The target is a MarR-type helix-turn-helix protein from Actinomycetes. The site on it combines helical surfaces, a short strand and neighbouring loops, including part of the long C-terminal tail, and the binder is a nanobody. All the structures here are computed, and every statement about binding rests on a prediction of the interface rather than a measurement.

Target sequence: MSSSDSGRSPARWTFLTNHARVLLMVARDPQVRLRDVAAGIGITERAAQAIVSDLEEAGYLTRTRVGRRNRYSVDPTRRFRHPAEAGVRIESLLDIFTHREDTTSADPGRAQRERPERA

Starting nanobody, numbered sequentially along the chain: EVQLVESGGGLVQPGGSLTLSCAASGSISGIYSMAWYRQAPGKKRELVAGIKSLGSIEYMDSVKGRFTISRDNAKNSVYLQMNSLRAEDTAVYYCAARTFQNLNKLYWGQGTLVTVSS

Co-folded model of the target and the binder:
Amino acid sequence: MSSSDSGRSPARWTFLTNHARVLLMVARDPQVRLRDVAAGIGITERAAQAIVSDLEEAGYLTRTRVGRRNRYSVDPTRRFRHPAEAGVRIESLLDIFTHREDTTSADPGRAQRERPERA
Amino acid sequence: EVQLVESGGGLVQPGGSLTLSCAASGSISGIYSMAWYRQAPGKKRELVAGIKSLGSIEYMDSVKGRFTISRDNAKNSVYLQMNSLRAEDTAVYYCAARTFQNLNKLYWGQGTLVTVSS
Repeated sequence: MSSSDSGRSPARWTFLTNHARVLLMVARDPQVRLRDVAAGIGITERAAQAIVSDLEEAGYLTRTRVGRRNRYSVDPTRRFRHPAEAGVRIESLLDIFTHREDTTSADPGRAQRERPERA
Repeated sequence: EVQLVESGGGLVQPGGSLTLSCAASGSISGIYSMAWYRQAPGKKRELVAGIKSLGSIEYMDSVKGRFTISRDNAKNSVYLQMNSLRAEDTAVYYCAARTFQNLNKLYWGQGTLVTVSS
């Protein structure tokens, strides 16, 4: 049942909204399933779908159908909505949480393309 | 899809200089980051220098003060100025890039050999 730690410990606020978390997840994997987004954040799939619709309506992402999956495309030039942050592009949000350029972020399924065929 | 083409490698004496260039083509979307990696024989590929679209720069410790990365966003190009070269800088240098359309995917160039030898 919902015997989450929030009932045993005082609820704690967090710096990011679930809208930000959904945006970050689709930016990292443009063909991610919403079920996996929802599980990763700890929300329902219906809530994740509502957030994607909010983001799309506001112009932060677009989605297209590719076979049986959606493919998401994020517009990094869109600005934050709240007037307090409106001078900043969401590119900055993506930048804070994107891996530095190192090989530890390499996907095992990309290993065959990691090494050039010629030296 | 993004294609990366490196140039500028070669043979140089210790203490010498080289400039590496890398041009990206194919993608019409924004490039989030560009970077130089290197791989010496028998060693793991390692990040040498990286530059993000907002201008944030990172260098590995051993090249700080000797190497300078720069980026020309209009040309989708990245450069690595390598000064005071040492034998341990000998490696194949690879250009790499990420786009905003898939931040999980790292595109690679074919590599350019830099040899620092007397």

At the start, the nanobody's CDR3 lies against target A27, R28 and P30 and reaches across to target P76, E91 and L94. CDR1 and CDR2 meet around target D95, which forms a salt bridge with binder K52, while framework L47 rests on the tail. Each mutant is made from the current lead, initially this design.

The first mutant combines Y32F, L103I and K105F. Binder Y32 hydrogen-bonds to target D95 and touches target T98, L103 pairs its backbone with target A27, and K105 has no consistent partner. Predicted affinity is lower, and the complex cannot be modelled with confidence. Losing the tyrosine hydroxyl may matter, as may β-branching beside a backbone hydrogen bond, but the effects cannot be separated.

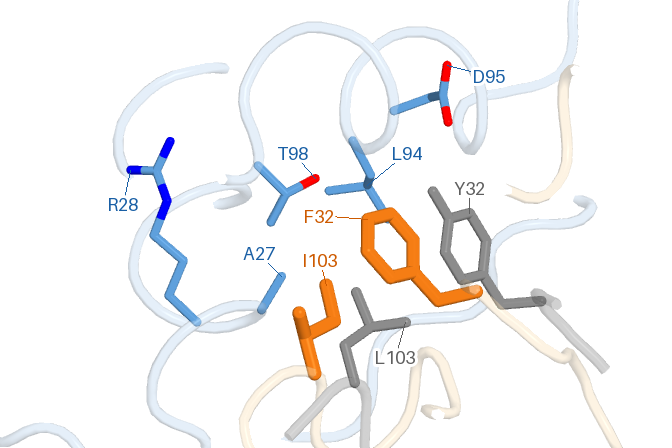
L103I and Y32F, with old side chains in gray, new ones in orange, and target A27, R28, D95 and T98 in blue. Each close-up shows one of several predicted models, with close polar atoms joined by dashes; the text goes by what most predictions agree on, which may be fewer bonds.

F100Y adds a hydroxyl to the CDR3 ring that lies against target P76, E91 and L94. The substitution is predicted to impair binding. No reliable placement emerges, though a polar group could be costly to bury against proline and leucine.

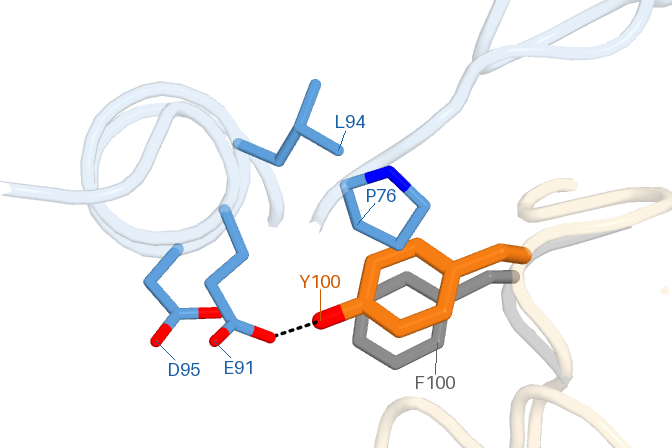
F100Y beside target P76, E91, L94 and D95.

G30H puts a side chain on a CDR1 glycine that makes no lasting contact. This is expected to enhance affinity, and the mutant becomes the current lead. The histidine rests on target P76 and T77, while the nanobody shifts and its S53 gives up a hydrogen bond to target E91. The added packing probably outweighs that loss.

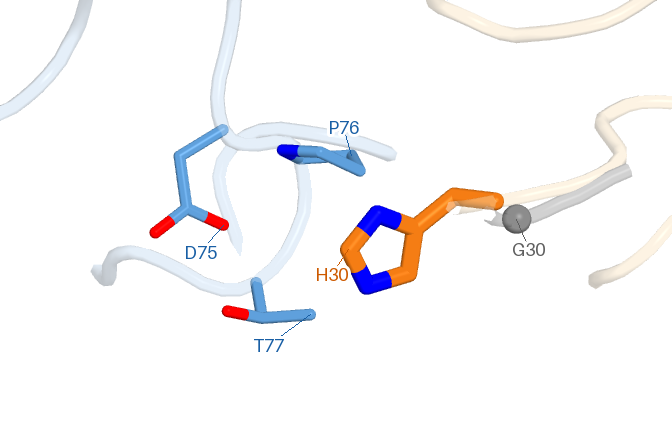
G30H with target D75, P76 and T77.

H30L, L54D and Y107L come next. Binder H30 has the loop contact just described, L54 in CDR2 leans on target E91 and D95, and Y107 in CDR3 has no regular partner. Together they are computed to be strongly unfavorable, leaving no dependable model of the complex. An aspartate facing acidic residues is one suspect, and removal of the histidine ring is another.

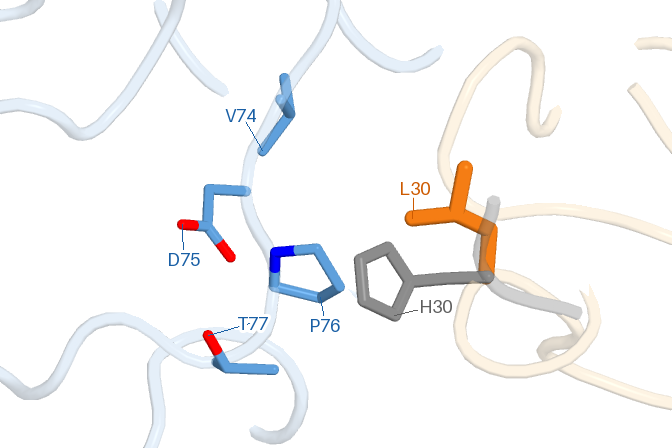
H30L near target V74, D75, P76 and T77.

Another mutant carries Y32H, R98H and K105Q. In the current lead, Y32 bonds to target D95, R98 in CDR3 forms a salt bridge with target E101, and K105 now touches target Q112. Predicted affinity is much lower. The binding geometry is unresolved, but histidine, being shorter and mostly neutral, is plausibly a poor substitute opposite either carboxylate.

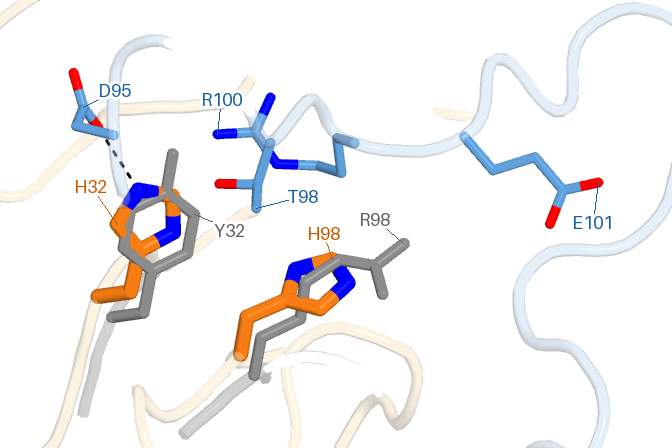
Y32H and R98H with target D95, T98, R100 and E101.

S53H, N102Y and K105Q alter a CDR2 serine that grazes target E91, a CDR3 asparagine resting on target P30, and the lysine beside target Q112. The combination is expected to reduce affinity sharply. It yields no trustworthy arrangement, so the contacts cannot tell us which substitution is responsible.

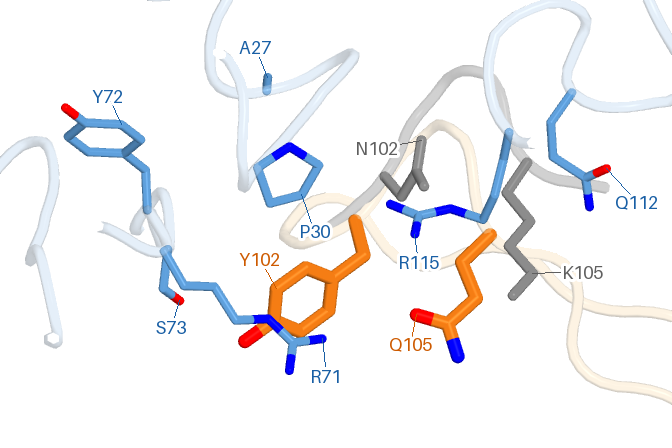
N102Y and K105Q with target A27, P30, S73, Q112 and R115.

L54D is then made alone, replacing the leucine that lies on target E91 and D95. It is computed to be unfavorable. The aspartate only brushes target E91, and as the nanobody moves, its H30 leaves target T77 while its S53 regains the bond to target E91. Lost packing and charge repulsion are the likely causes. The penalty is smaller than with H30L and Y107L alongside, suggesting that at least one of those adds a cost.

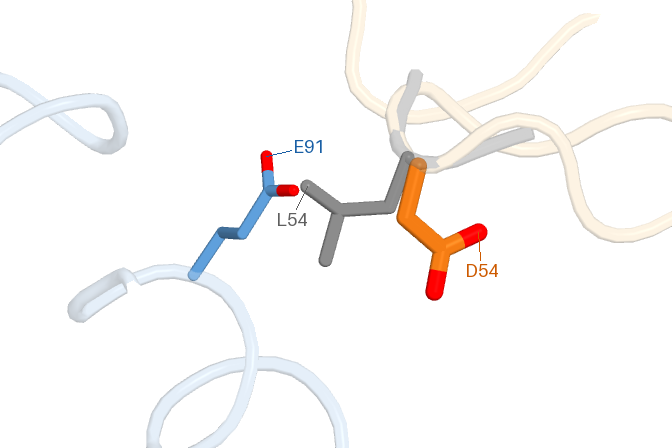
L54D beside target E91, with the earlier binder superimposed on the new pose.

R98Y, N102R and N104P all fall in CDR3, where the existing residues pair with target E101, touch target P30 and lie along target R28, respectively. This mutant is predicted to impair binding severely, and its position on the target is uncertain. Tyrosine cannot keep the salt bridge and proline restricts the loop backbone, so several explanations remain open.

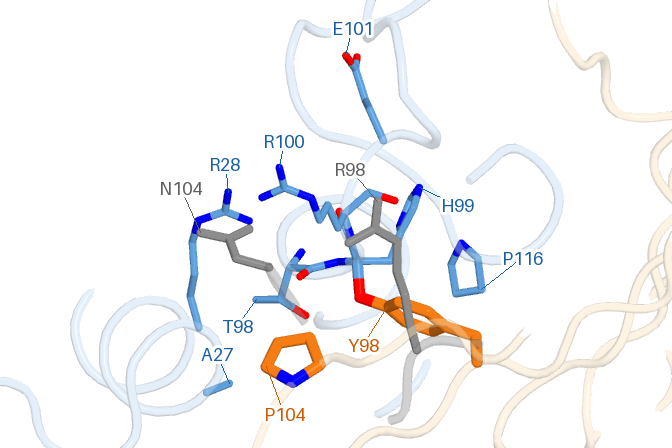
R98Y and N104P with target A27, R28, R100 and E101.

Y32F, F100L and L106K change the tyrosine bonded to target D95, the ring against target P76, E91 and L94, and a CDR3 leucine at the fringe of target Q112. Predicted affinity is far lower. There is no convincing model to inspect, but removing a hydroxyl and an aromatic ring may weaken adjoining parts of the interface at once.

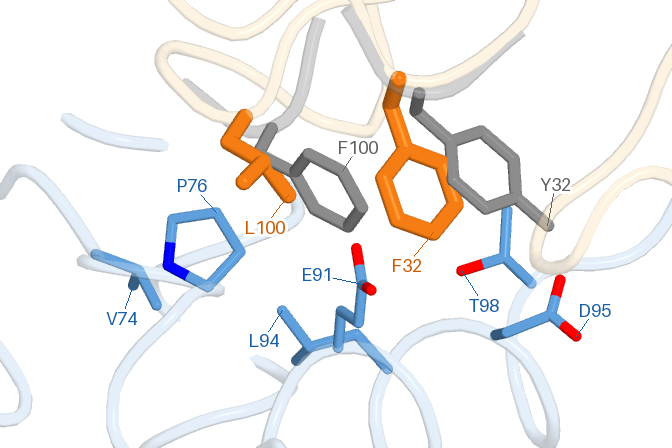
F100L and Y32F, overlaid on the earlier design's pose, with target P76, E91, L94, D95 and T98.

F100Y returns, now with H30 in the binder and the phenylalanine still against target P76, E91 and L94. Again it is expected to reduce affinity. This time the tyrosine can be placed, and it touches the same residues in a shifted complex. The contacts alone do not explain the loss, although the hydroxyl gains no hydrogen bond to repay any cost of shedding water.

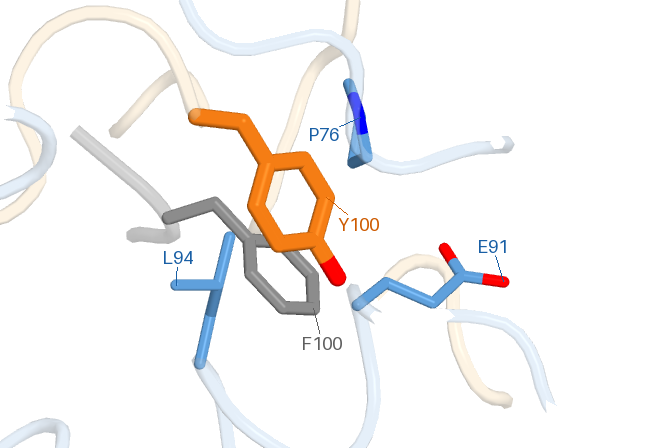
F100Y among target P76, E91 and L94.

Y32W enlarges the CDR1 aromatic that bonds to target D95 and packs against target T98. The substitution is computed to be highly unfavorable, and the nanobody finds no well-defined position. Indole is bulkier than phenol and holds its donor elsewhere, so this spot probably depends on tyrosine's particular shape and hydroxyl.

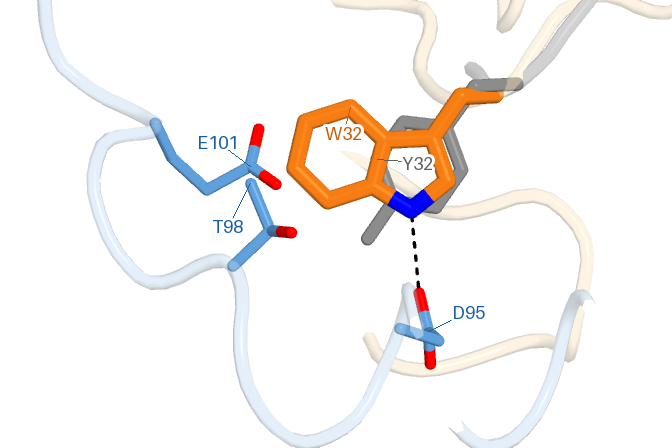
Y32W with target D95, T98 and E101.

N102H exchanges the CDR3 amide on target P30 for an imidazole. Predicted affinity is higher, making this the current lead, with G30H retained. The histidine still lies on target P30, but the complex adjusts and binder N104 gains a backbone-to-backbone hydrogen bond with target R28. A flat ring may sit better on proline and help seat the rest of the loop.

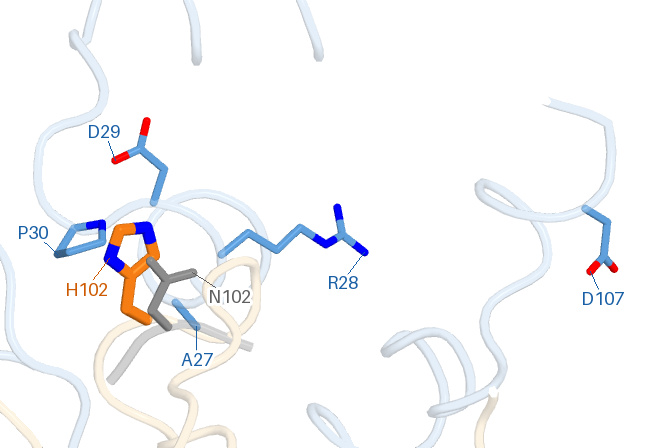
N102H beside target A27, R28, D29 and P30.

S33N lengthens a CDR1 serine that, in the current lead, touches and hydrogen-bonds to target E101. It is predicted to impair binding. The asparagine keeps no stable contact, and framework Y37 loses its packing on target T103. The small hydroxyl seems to fit beside the glutamate in a way the longer amide cannot.

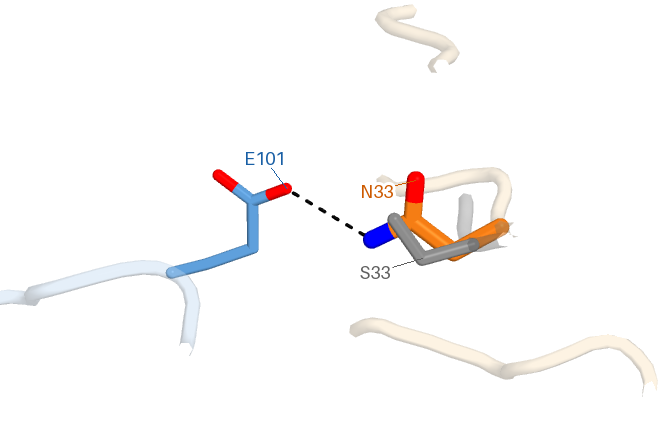
S33N and target E101.

E58Q, Q101N and H102Y are made together. Binder E58 in CDR2 has a salt bridge to target R100 but sits near the like charge of target D102. Binder Q101 touches target S73 and bonds to the backbone of target V74, while H102 rests on target P30. The set is predicted to improve binding, and all three substitutions pass into the current lead.

Binder Q58 now packs against target R100 and bonds to the backbone of target E101. Binder N101 keeps the glutamine's contacts and adds a hydrogen bond to target S73. Binder Y102 spreads over target R28, D29 and P30, pairing its backbone with target A27. In the shifted complex, framework R45 and L47 make backbone hydrogen bonds with target S105 and T103, respectively, though binder Y37 leaves target T103. Relief of repulsion, better polar pairing and broader ring packing could each contribute. Tyrosine at binder position 102 also appeared with S53H and K105Q, so that earlier loss may reflect its companions or the different background.

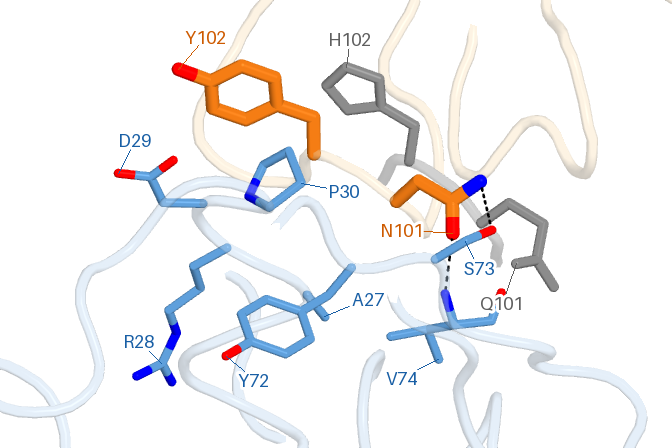
Q101N and H102Y with target A27, R28, D29, P30, S73 and V74.

R98H, Y102H and K105L replace the arginine paired with target E101, the tyrosine spanning target A27 to P30, and a lysine that again lacks a steady partner. Affinity is expected to be greatly reduced, and no credible complex is obtained. Since an earlier lead accommodates H102, the lost arginine is the more natural suspect, though this mutant does not isolate it.

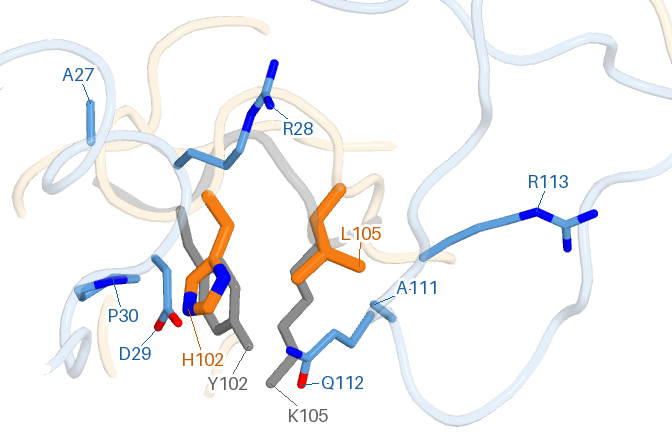
Y102H and K105L with target A27 to P30 and A111 to R113.

F100L, on its own, puts a smaller aliphatic side chain in place of the ring on target P76, E91 and L94. The result is computed to be very unfavorable. The new contacts cannot be assigned reliably, but hydrophobicity alone appears insufficient. Taken with F100Y, this suggests a patch suited to a broad, wholly nonpolar ring.

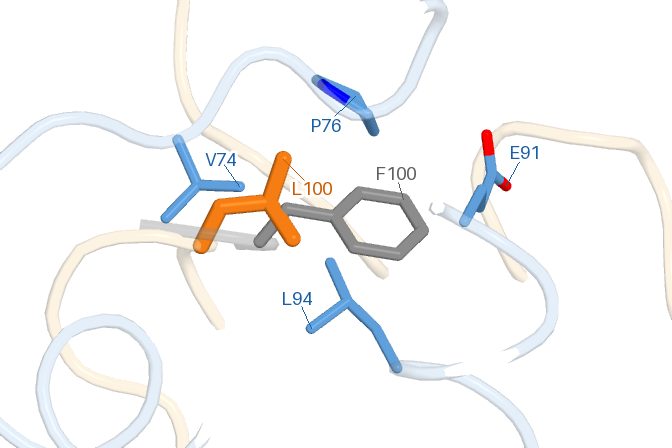
F100L with target V74, P76, E91 and L94.

R98G removes the side chain that lies along target E101 and forms a salt bridge with it. Predicted affinity is dramatically lower. Glycine makes no persistent contact, and the nanobody moves, separating its Y32 from target D95 and breaking the backbone bond between its R45 and target S105. New hydrogen bonds from binder H30 to the backbone of target V74 and from binder K52 to target T98 do not compensate. The arginine probably holds the wider interface in register, and glycine may also loosen CDR3.

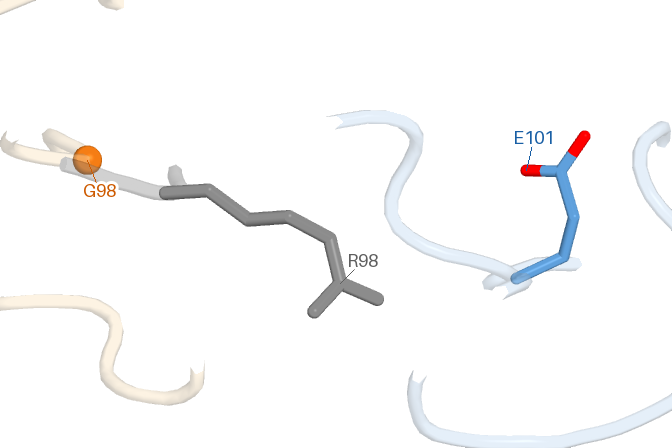
R98G and target E101.

N101A trims the CDR3 asparagine that hydrogen-bonds to target S73 and the backbone of target V74. This is expected to reduce affinity. The alanine merely skims target A27 and P30, and in the altered pose binder Y102 loses its backbone bond to target A27 while L103 comes away from target R28. The amide likely ties the loop to the strand and so positions its neighbours.

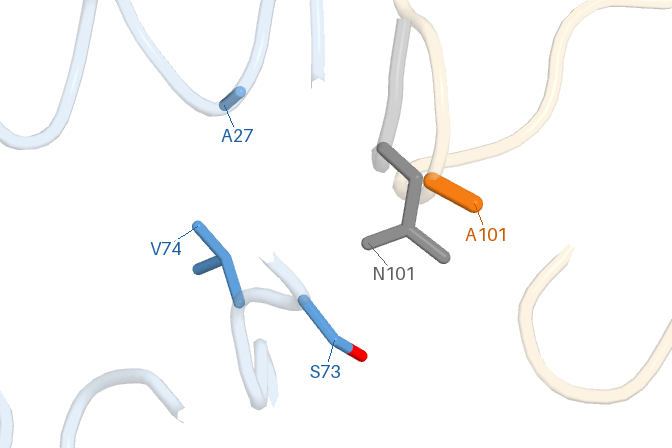
N101A with target A27, S73 and V74.

The best design overall is therefore the lead carrying G30H, E58Q, Q101N and N102Y relative to the start. Its predicted affinity is much higher than the starting nanobody's, and its interface is modelled with confidence.

Final sequence: EVQLVESGGGLVQPGGSLTLSCAASGSISHIYSMAWYRQAPGKKRELVAGIKSLGSIQYMDSVKGRFTISRDNAKNSVYLQMNSLRAEDTAVYYCAARTFNYLNKLYWGQGTLVTVSS

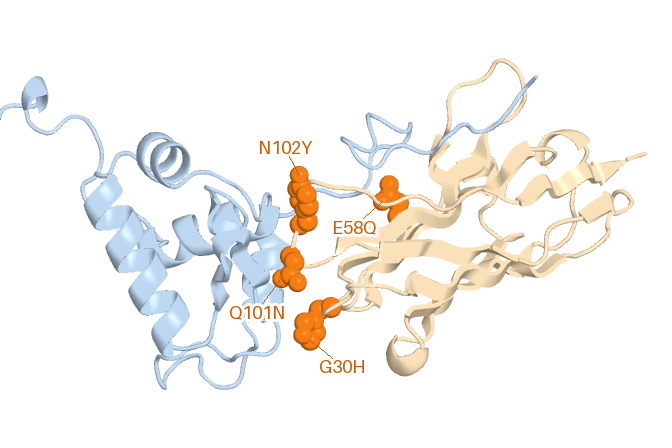
The whole final complex, with the target in pale blue, the binder in pale orange and side chains that differ from the start as orange spheres.

For this target, the predictions favor a binder built around R98 for the salt bridge to target E101, Y32 for the hydrogen bond to target D95, and F100 for the patch at target P76, E91 and L94. Around those, they favor histidine at binder position 30 against target P76, a small serine at 33, leucine at 54, and a hydrogen-bonding amide at 101 facing the target strand. An aromatic ring suits binder position 102 over target P30, with tyrosine there, Q58 and N101 supported as a set. The best model also keeps the binder's K52 salt bridge and backbone pairing from both CDR3 and the framework, though their contributions are not tested separately.

The predictions argue against an acidic residue at binder position 54, tryptophan at 32, asparagine at 33, a hydroxyl or a smaller aliphatic side chain at 100, and stripping the side chain from 98 or 101. Broadly, they favor well-placed donors and positive charge opposite the target's carboxylates, and rings against its prolines.